# Nanobody mutations against a Bacteroidota solute-binding protein

The target was a solute-binding protein family 3/N-terminal domain-containing protein from Bacteroidota.

Target sequence: MKFYVLLAFLVTACNFPKDPENTFENAQEHQLKIGVTENIPFTSKNEEGKEIDFLKEFARSENLETEFIYGSESDLIEKLEKREIAILAGGFDKNTIWVKKAGLSRPYDSVHVFLIPKGENKLLQHLELFIHKNKQP

Starting nanobody, numbered sequentially along the chain: QVQLVESGGGLVQPGGSLRLSCAASGSLSGLNAMGWYRQAPGEQRESVASMLDDGTAYYADSVKGRFTISRDNAKNTVALQMNSLKPEDTAVYYCHAILIRDDEELNYWGQGTQVTVSS

The two are predicted to dock like this:
Amino acid sequence: MKFYVLLAFLVTACNFPKDPENTFENAQEHQLKIGVTENIPFTSKNEEGKEIDFLKEFARSENLETEFIYGSESDLIEKLEKREIAILAGGFDKNTIWVKKAGLSRPYDSVHVFLIPKGENKLLQHLELFIHKNKQP
Amino acid sequence: QVQLVESGGGLVQPGGSLRLSCAASGSLSGLNAMGWYRQAPGEQRESVASMLDDGTAYYADSVKGRFTISRDNAKNTVALQMNSLKPEDTAVYYCHAILIRDDEELNYWGQGTQVTVSS
Repeated sequence: MKFYVLLAFLVTACNFPKDPENTFENAQEHQLKIGVTENIPFTSKNEEGKEIDFLKEFARSENLETEFIYGSESDLIEKLEKREIAILAGGFDKNTIWVKKAGLSRPYDSVHVFLIPKGENKLLQHLELFIHKNKQP
Repeated sequence: QVQLVESGGGLVQPGGSLRLSCAASGSLSGLNAMGWYRQAPGEQRESVASMLDDGTAYYADSVKGRFTISRDNAKNTVALQMNSLKPEDTAVYYCHAILIRDDEELNYWGQGTQVTVSS
């Protein structure tokens, strides 16, 4: 009896809130727009870096085309809030100051996260599943 | 305490080459990345090159094809071979290392070595 109650609460929590801007569906129809602020070895201006390589593999696994949009951290956070980009990469720490303006992925290496628009839970689910599959032995 | 010790800086003519070396002292294992930053007078410090512990290397666009990073994980050393040097490569070059331990990112910096490219 207690297991069923805990399971029901977890399912309910995972379903709220819904994707207000359909960010994942938009990426399927157009391009997955990835904001990049340079922070080597995580991200680099020539579409290289640990995080960029990871996100290229993510996009490939989801059959998404990518577009990389470079800028300053503050400019890209603004674009993320406006849903002009779907993911922001730049070696962000899980304790980033941006927690009030962005959703965070789970860490891919216990520390570093990707930033997504708040409330885009389908995109987050796909990204976090990919992180999980690529961390497990 | 971890210390990064650089060597190999100096004065060179345009088109010349230099090799920078850096060793991490102390009891360190499992450095996630080692690399190089540089800072020219009056400018912000910028990343030059970095190598992950799996041997994957990343370069700033301005040095790609001219600079080569290499790493010896067992000795915790990193080197930067700088070829086809230009006056704009003049800067203090800093060794940098990243260690991810216990849910923390730890960053280590060397004291820097001057590289001057001048005719």

All complexes were modeled, and every binding outcome is a prediction drawn from those models, not a measurement.

## 1. Ala33Met and Leu52Glu

Together, Ala33Met in CDR1 and Leu52Glu in CDR2 were predicted to be very harmful. Ala33 had grazed target Pro41, while Leu52 had rested against Pro41 and Lys50. The variant could not be placed reliably on the target. Added bulk or a charge beside the nonpolar proline could have been responsible.

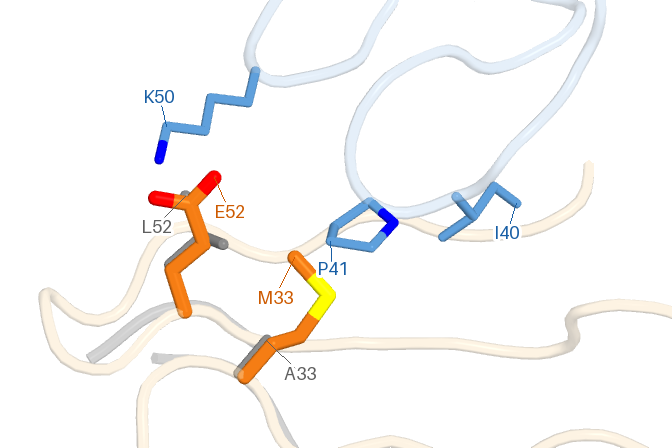
Ala33Met and Leu52Glu overlaid on the baseline pose near target Ile40, Pro41 and Lys50, with old side chains gray, new ones orange and target residues blue. Each close-up shows one of several predicted models, with close polar atoms joined by dashes; the text goes by what most predictions agree on, which may be fewer bonds.

## 2. Leu52Asn

The predicted effect of Leu52Asn alone was strongly negative, and no dependable binding pose emerged. Asparagine is close to leucine in size but polar, suggesting that target Pro41 and the hydrocarbon stem of Lys50 favored a hydrophobic partner.

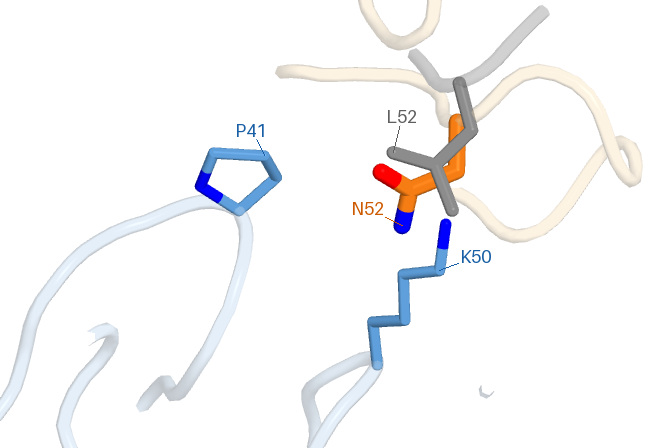
Leu52Asn beside target Pro41 and Lys50.

## 3. Glu105Ser

Glu105Ser, in CDR3, gave a poorer predicted binder. The glutamate had lain against target His112 and hydrogen-bonded to it, whereas serine touched Val111 instead. The short side chain probably could not reach the histidine.

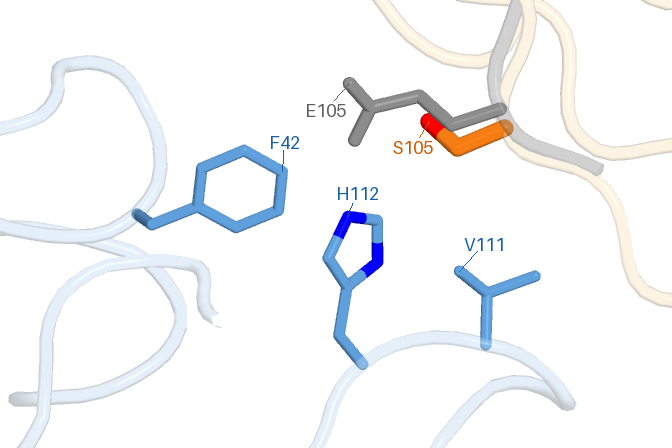
Glu105Ser with target Phe42, Val111 and His112.

## 4. Tyr58Asp

Tyr58Asp, in CDR2, was predicted to be highly harmful. Tyr58 had contacted target Pro41, Glu48, Gly49 and Lys50, with hydrogen bonds to Asp53 and the Lys50 backbone. With aspartate, the pose was uncertain. The mutation removed a broad ring and introduced negative charge near two acidic target residues, both plausible penalties.

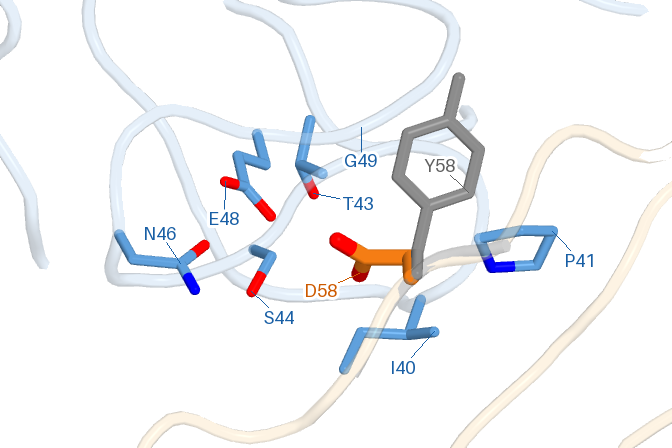
Tyr58Asp overlaid on the baseline pose near target Pro41, Glu48 and Gly49.

## 5. Tyr59Pro

Tyr59Pro, also in CDR2, was predicted to be harmless but brought no gain, so it was not adopted. Tyr59 had only brushed target Ile40 and Ser44, and proline made no lasting contact. Binder Ile100 gained contact with target Val111, while binder Tyr58 lost contact with Glu48. The Tyr59 side chain appeared to contribute little.

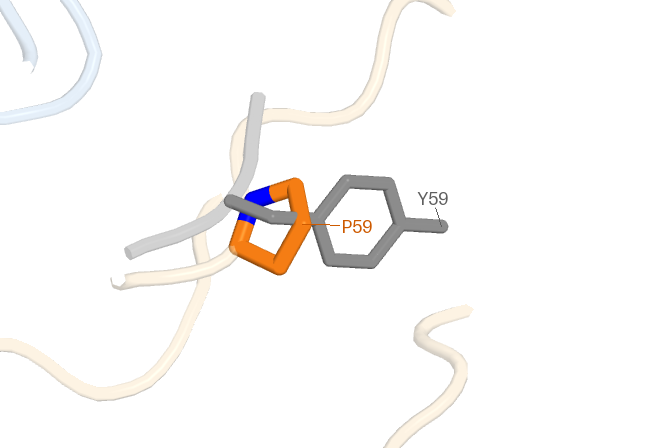
Tyr59Pro, with no target residue near enough to draw.

## 6. Ser50Trp and Glu105Leu

Combining Ser50Trp in CDR2 with Glu105Leu produced a much poorer predicted binder with no well-defined pose. Binder Ser50 had sat against target Pro41, where tryptophan may not have fitted. Leucine, meanwhile, could not reproduce the hydrogen bond from Glu105 to target His112. The two effects could not be separated.

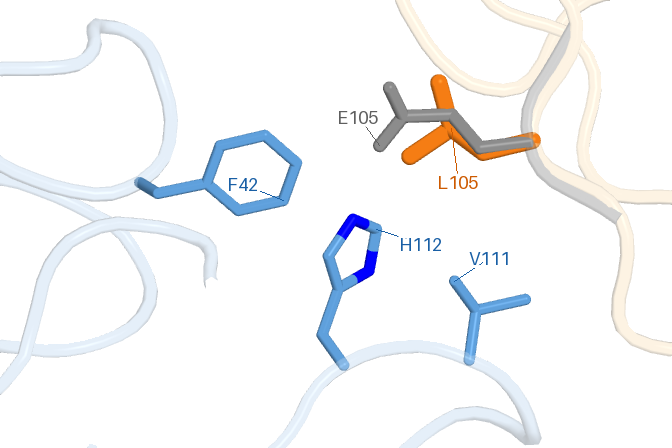
Glu105Leu overlaid on the baseline pose near target Phe42, Val111 and His112.

## 7. Leu52Gly and Ile100Leu

Leu52Gly with the CDR3 mutation Ile100Leu had a strongly negative predicted effect, leaving the complex unresolved. Glycine removed the side chain that had covered target Pro41 and Lys50, while Ile100, which had touched target Asp109, changed only in branching. Given the Leu52Asn result, glycine was the likelier cause.

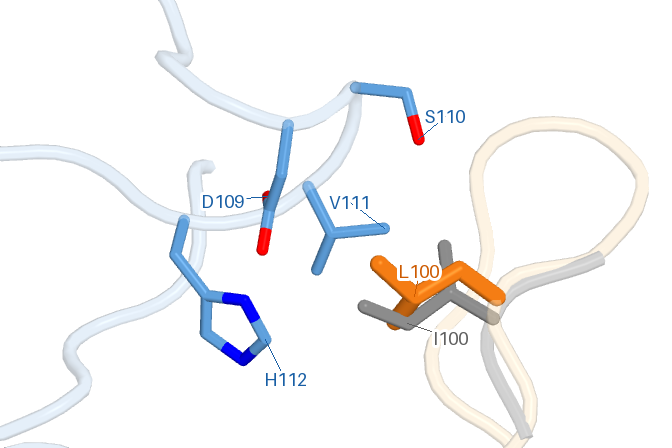
Ile100Leu with target Asp109, Ser110, Val111 and His112.

## 8. Ile98Leu and Glu105Asp

The CDR3 pair Ile98Leu and Glu105Asp was predicted to be very harmful. Ile98 had leaned on target Phe42, and Glu105 had bonded to His112, but the variant yielded no trustworthy pose. Both mutations preserved chemical character, so shape or reach presumably mattered at one or both positions.

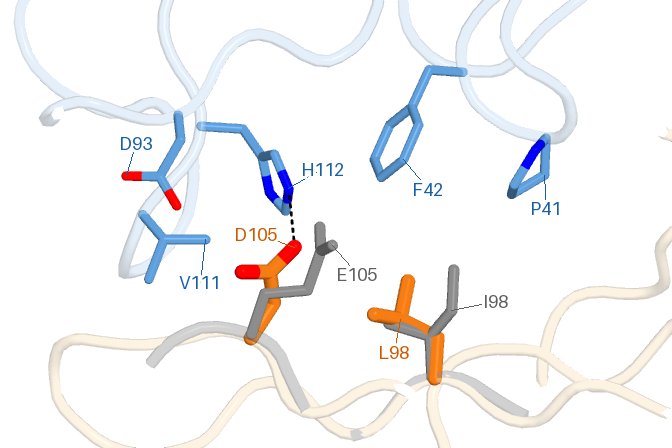
Ile98Leu and Glu105Asp near target Phe42, Val111 and His112.

## 9. Tyr58Phe

Tyr58Phe made the nanobody a far poorer predicted binder, without a reliable placement. Phenylalanine kept the ring but lacked the hydroxyl, the only side-chain group able to hydrogen-bond to target Asp53 or the Lys50 backbone. An aromatic surface alone therefore seemed insufficient.

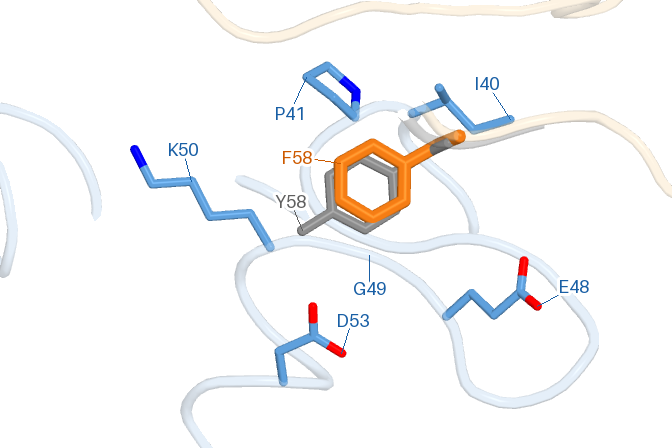
Tyr58Phe among target Pro41, Glu48, Gly49, Lys50 and Asp53.

## 10. Ile100Leu and Asp103Gly

Ile100Leu and Asp103Gly, both in CDR3, were jointly predicted to be helpful, and this variant became the baseline. Leu100 kept the contact with target Asp109 and extended it to Val111 and His112. Gly103, like the aspartate, only skimmed target Lys94, Ser110 and Val111.

Binder Glu104 gained a salt bridge to target Lys94 and a hydrogen bond to Asn95, while Glu105 kept its bond to His112 but no longer lay against it. Wider leucine contact, a more flexible loop, or both may have produced the gain.

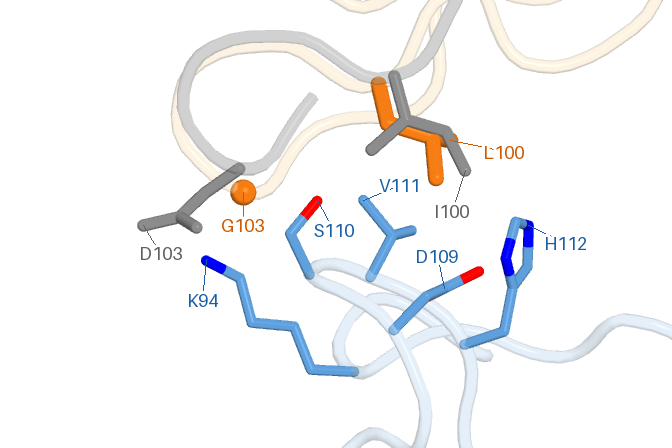
Ile100Leu and Asp103Gly with target Lys94, Asp109, Ser110, Val111 and His112.

## 11. Tyr58Trp and Glu105Leu

On the new baseline, the predicted effect of Tyr58Trp with Glu105Leu was severely negative. No credible pose was obtained. Tryptophan is larger than tyrosine and lacks the hydroxyl that probably engaged target Asp53, and leucine could not bond to target His112. Either change might have sufficed.

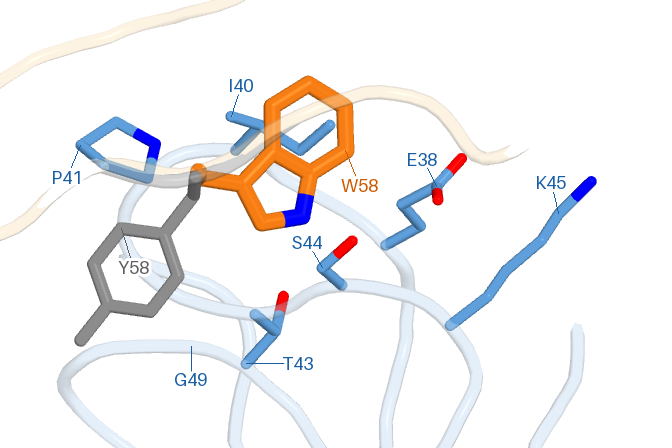
Tyr58Trp overlaid on the baseline pose near target Ile40, Pro41, Ser44 and Gly49.

## 12. Gly103Asp and Glu104Leu

Gly103Asp paired with Glu104Leu gave a much poorer predicted binder. The restored Asp103 pressed against target Lys94 and formed a salt bridge with it. Leu104 lost the glutamate's bonds to target Lys94 and Asn95 and only grazed Val111. A salt bridge to Lys94 thus survived, and the contacts did not explain so large a decline.

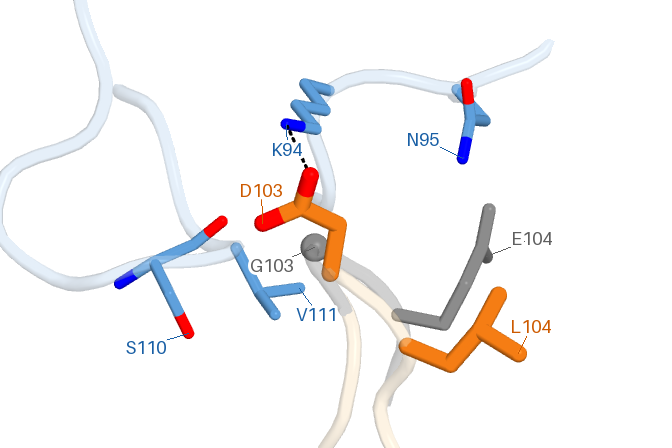
Gly103Asp and Glu104Leu with target Lys94, Asn95, Ser110 and Val111.

## 13. Ser50Leu and Tyr59Leu

Ser50Leu and Tyr59Leu together were predicted to be highly harmful, and the binding pose became uncertain. Because peripheral Tyr59 had already tolerated proline, crowding between binder Leu50 and target Pro41 was the more plausible explanation, although it was not tested alone.

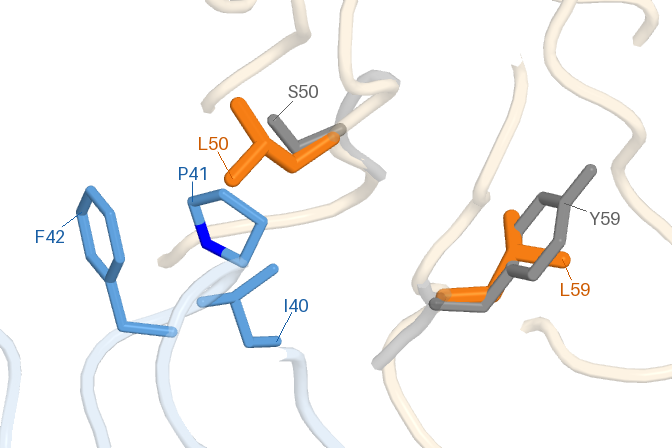
Ser50Leu and Tyr59Leu overlaid on the baseline pose near target Ile40, Pro41 and Phe42.

## 14. Asn32Arg

For Asn32Arg, in CDR1, the predicted effect was negative. Asn32 had lightly touched target Phe42 and Lys50, whereas arginine hydrogen-bonded to the backbone of the target's terminal Pro137. Binder Glu104 also lost its bonds to target Lys94 and Asn95. A bond to a possibly mobile chain end may have offered little in return.

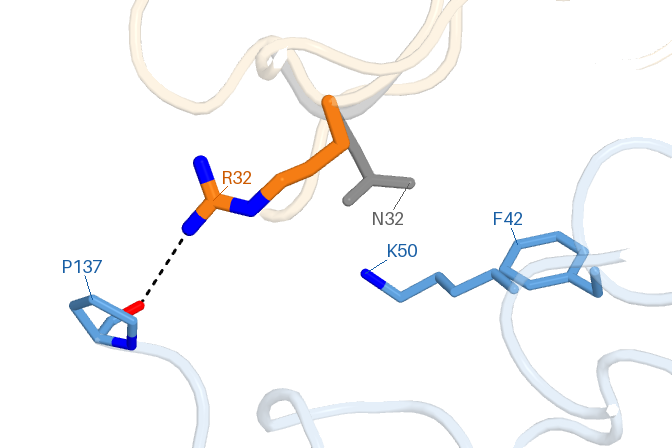
Asn32Arg with target Phe42, Lys50 and Pro137.

## 15. Tyr58Gln and Glu104Tyr

The variant carrying Tyr58Gln and Glu104Tyr was a far poorer predicted binder. Gln58 still contacted target Pro41, Glu48 and Gly49 but lost the hydrogen bonds to Asp53 and the Lys50 backbone. Tyr104 gave up the glutamate's bonds and merely brushed target Asn95 and Val111. A new salt bridge from binder Asp54 to target Lys50 did not compensate. The result fitted a need for Tyr58, without isolating it.

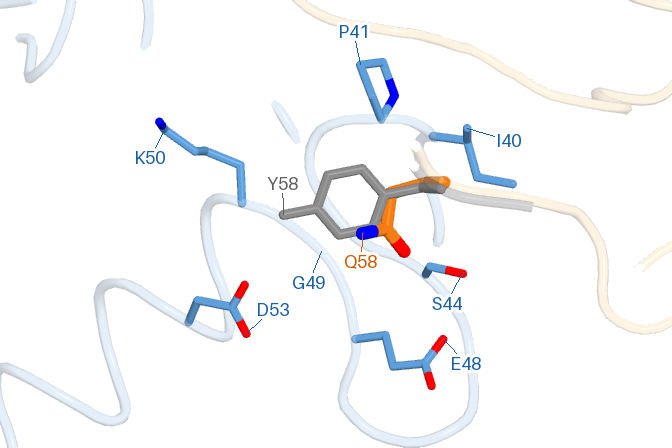
Tyr58Gln among target Pro41, Glu48, Gly49, Lys50 and Asp53.

## 16. Asn32Tyr

Asn32Tyr gave a better predicted binder and was carried into the baseline. Where asparagine had made only glancing contact, tyrosine settled against target Phe42 and Lys50 and hydrogen-bonded to Asp109. Its ring probably suited the phenylalanine and the lysine stem, while its hydroxyl could reach the carboxylate, a combination that arginine had not achieved.

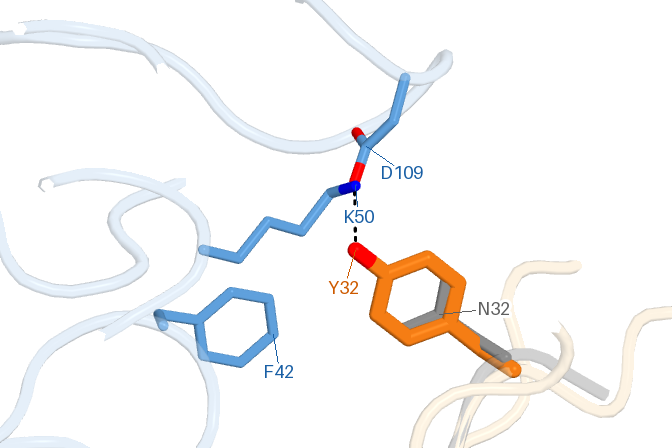
Asn32Tyr with target Phe42, Lys50 and Asp109.

## 17. Leu100Ser and Gly103Arg

Leu100Ser with Gly103Arg was predicted to be very harmful and left no convincing pose. In the baseline, Leu100 had spanned target Asp109, Val111 and His112, and the Gly103 backbone had hydrogen-bonded to target Lys94. Serine removed most of that nonpolar surface, and arginine added bulk and positive charge near the lysine. Either could have contributed.

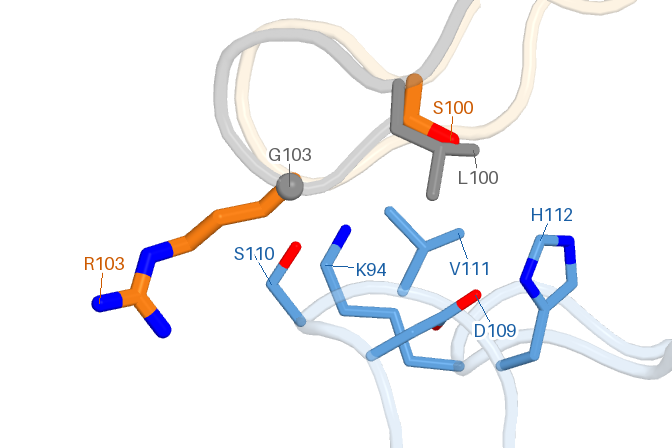
Leu100Ser and Gly103Arg near target Lys94, Asp109, Val111 and His112.

## 18. Thr56Arg and Glu104Lys

Thr56Arg in CDR2 and Glu104Lys had a positive predicted effect together, and both were retained. Thr56 had made no consistent contact, and Arg56 lay near the similarly charged target Lys50. Lys104 lost the bonds to target Lys94 and Asn95 and only skimmed Val111. Hydrogen bonds from binder Asp61 to target Asn46 and from the Gly103 backbone to Lys94 also disappeared.

The mutated residues' own contacts did not explain the improvement. It may have been indirect, since binder Tyr32 gained a hydrogen bond to target Lys50 and contact with His112, and Tyr58 gained contact with Glu48. The Glu104 salt bridge was evidently dispensable in this setting.

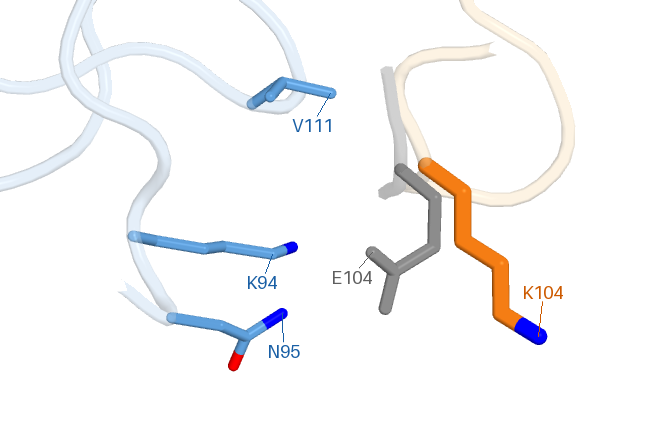
Glu104Lys with target Lys94, Asn95 and Val111.

## Final design and target preferences

The best design carried Asn32Tyr, Thr56Arg, Ile100Leu, Asp103Gly and Glu104Lys. It was a far better predicted binder than the starting nanobody, with a confidently modeled interface.

Final sequence: QVQLVESGGGLVQPGGSLRLSCAASGSLSGLYAMGWYRQAPGEQRESVASMLDDGRAYYADSVKGRFTISRDNAKNTVALQMNSLKPEDTAVYYCHAILLRDGKELNYWGQGTQVTVSS

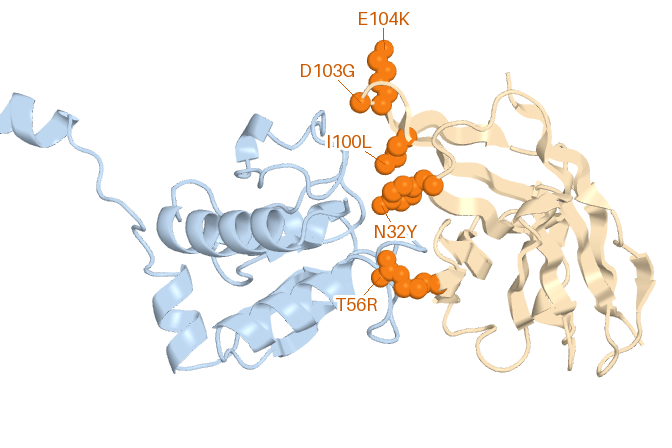
The final complex, with the target pale blue, the binder pale orange and side chains that differ from the start as orange spheres.

The predictions favored close coverage of the target's Ile40, Pro41 and Phe42 loop, supported by well-placed hydrogen bonds. Two binder tyrosines combined ring contact with polar bonding. Tyr58 lay against target Pro41, Glu48 and Gly49 and bonded to Asp53, while Tyr32 contacted Phe42, Lys50 and His112 and bonded to Lys50 and Asp109.

Aliphatic binder side chains were favored at Leu52, against target Pro41 and Lys50, at Ile98, against Phe42, and at Leu100, against Asp109, Val111 and His112. Binder Glu105 appeared to need its length and polarity to bond to His112, and a small residue seemed to suit binder position 50. The framework added Ser47 against target Ile40 and a salt bridge from Lys64 to target Glu48, neither tested by mutation.

The predictions argued against replacing binder Tyr58, even with phenylalanine, making position 52 polar, shortening Glu105 or placing arginine at position 32. Bulk at position 50 and serine at position 100 were also disfavored, though only in paired mutations. Positions 56, 59, 103 and 104 accepted some changes, and a salt bridge to target Lys94 was neither necessary nor sufficient for a better predicted binder.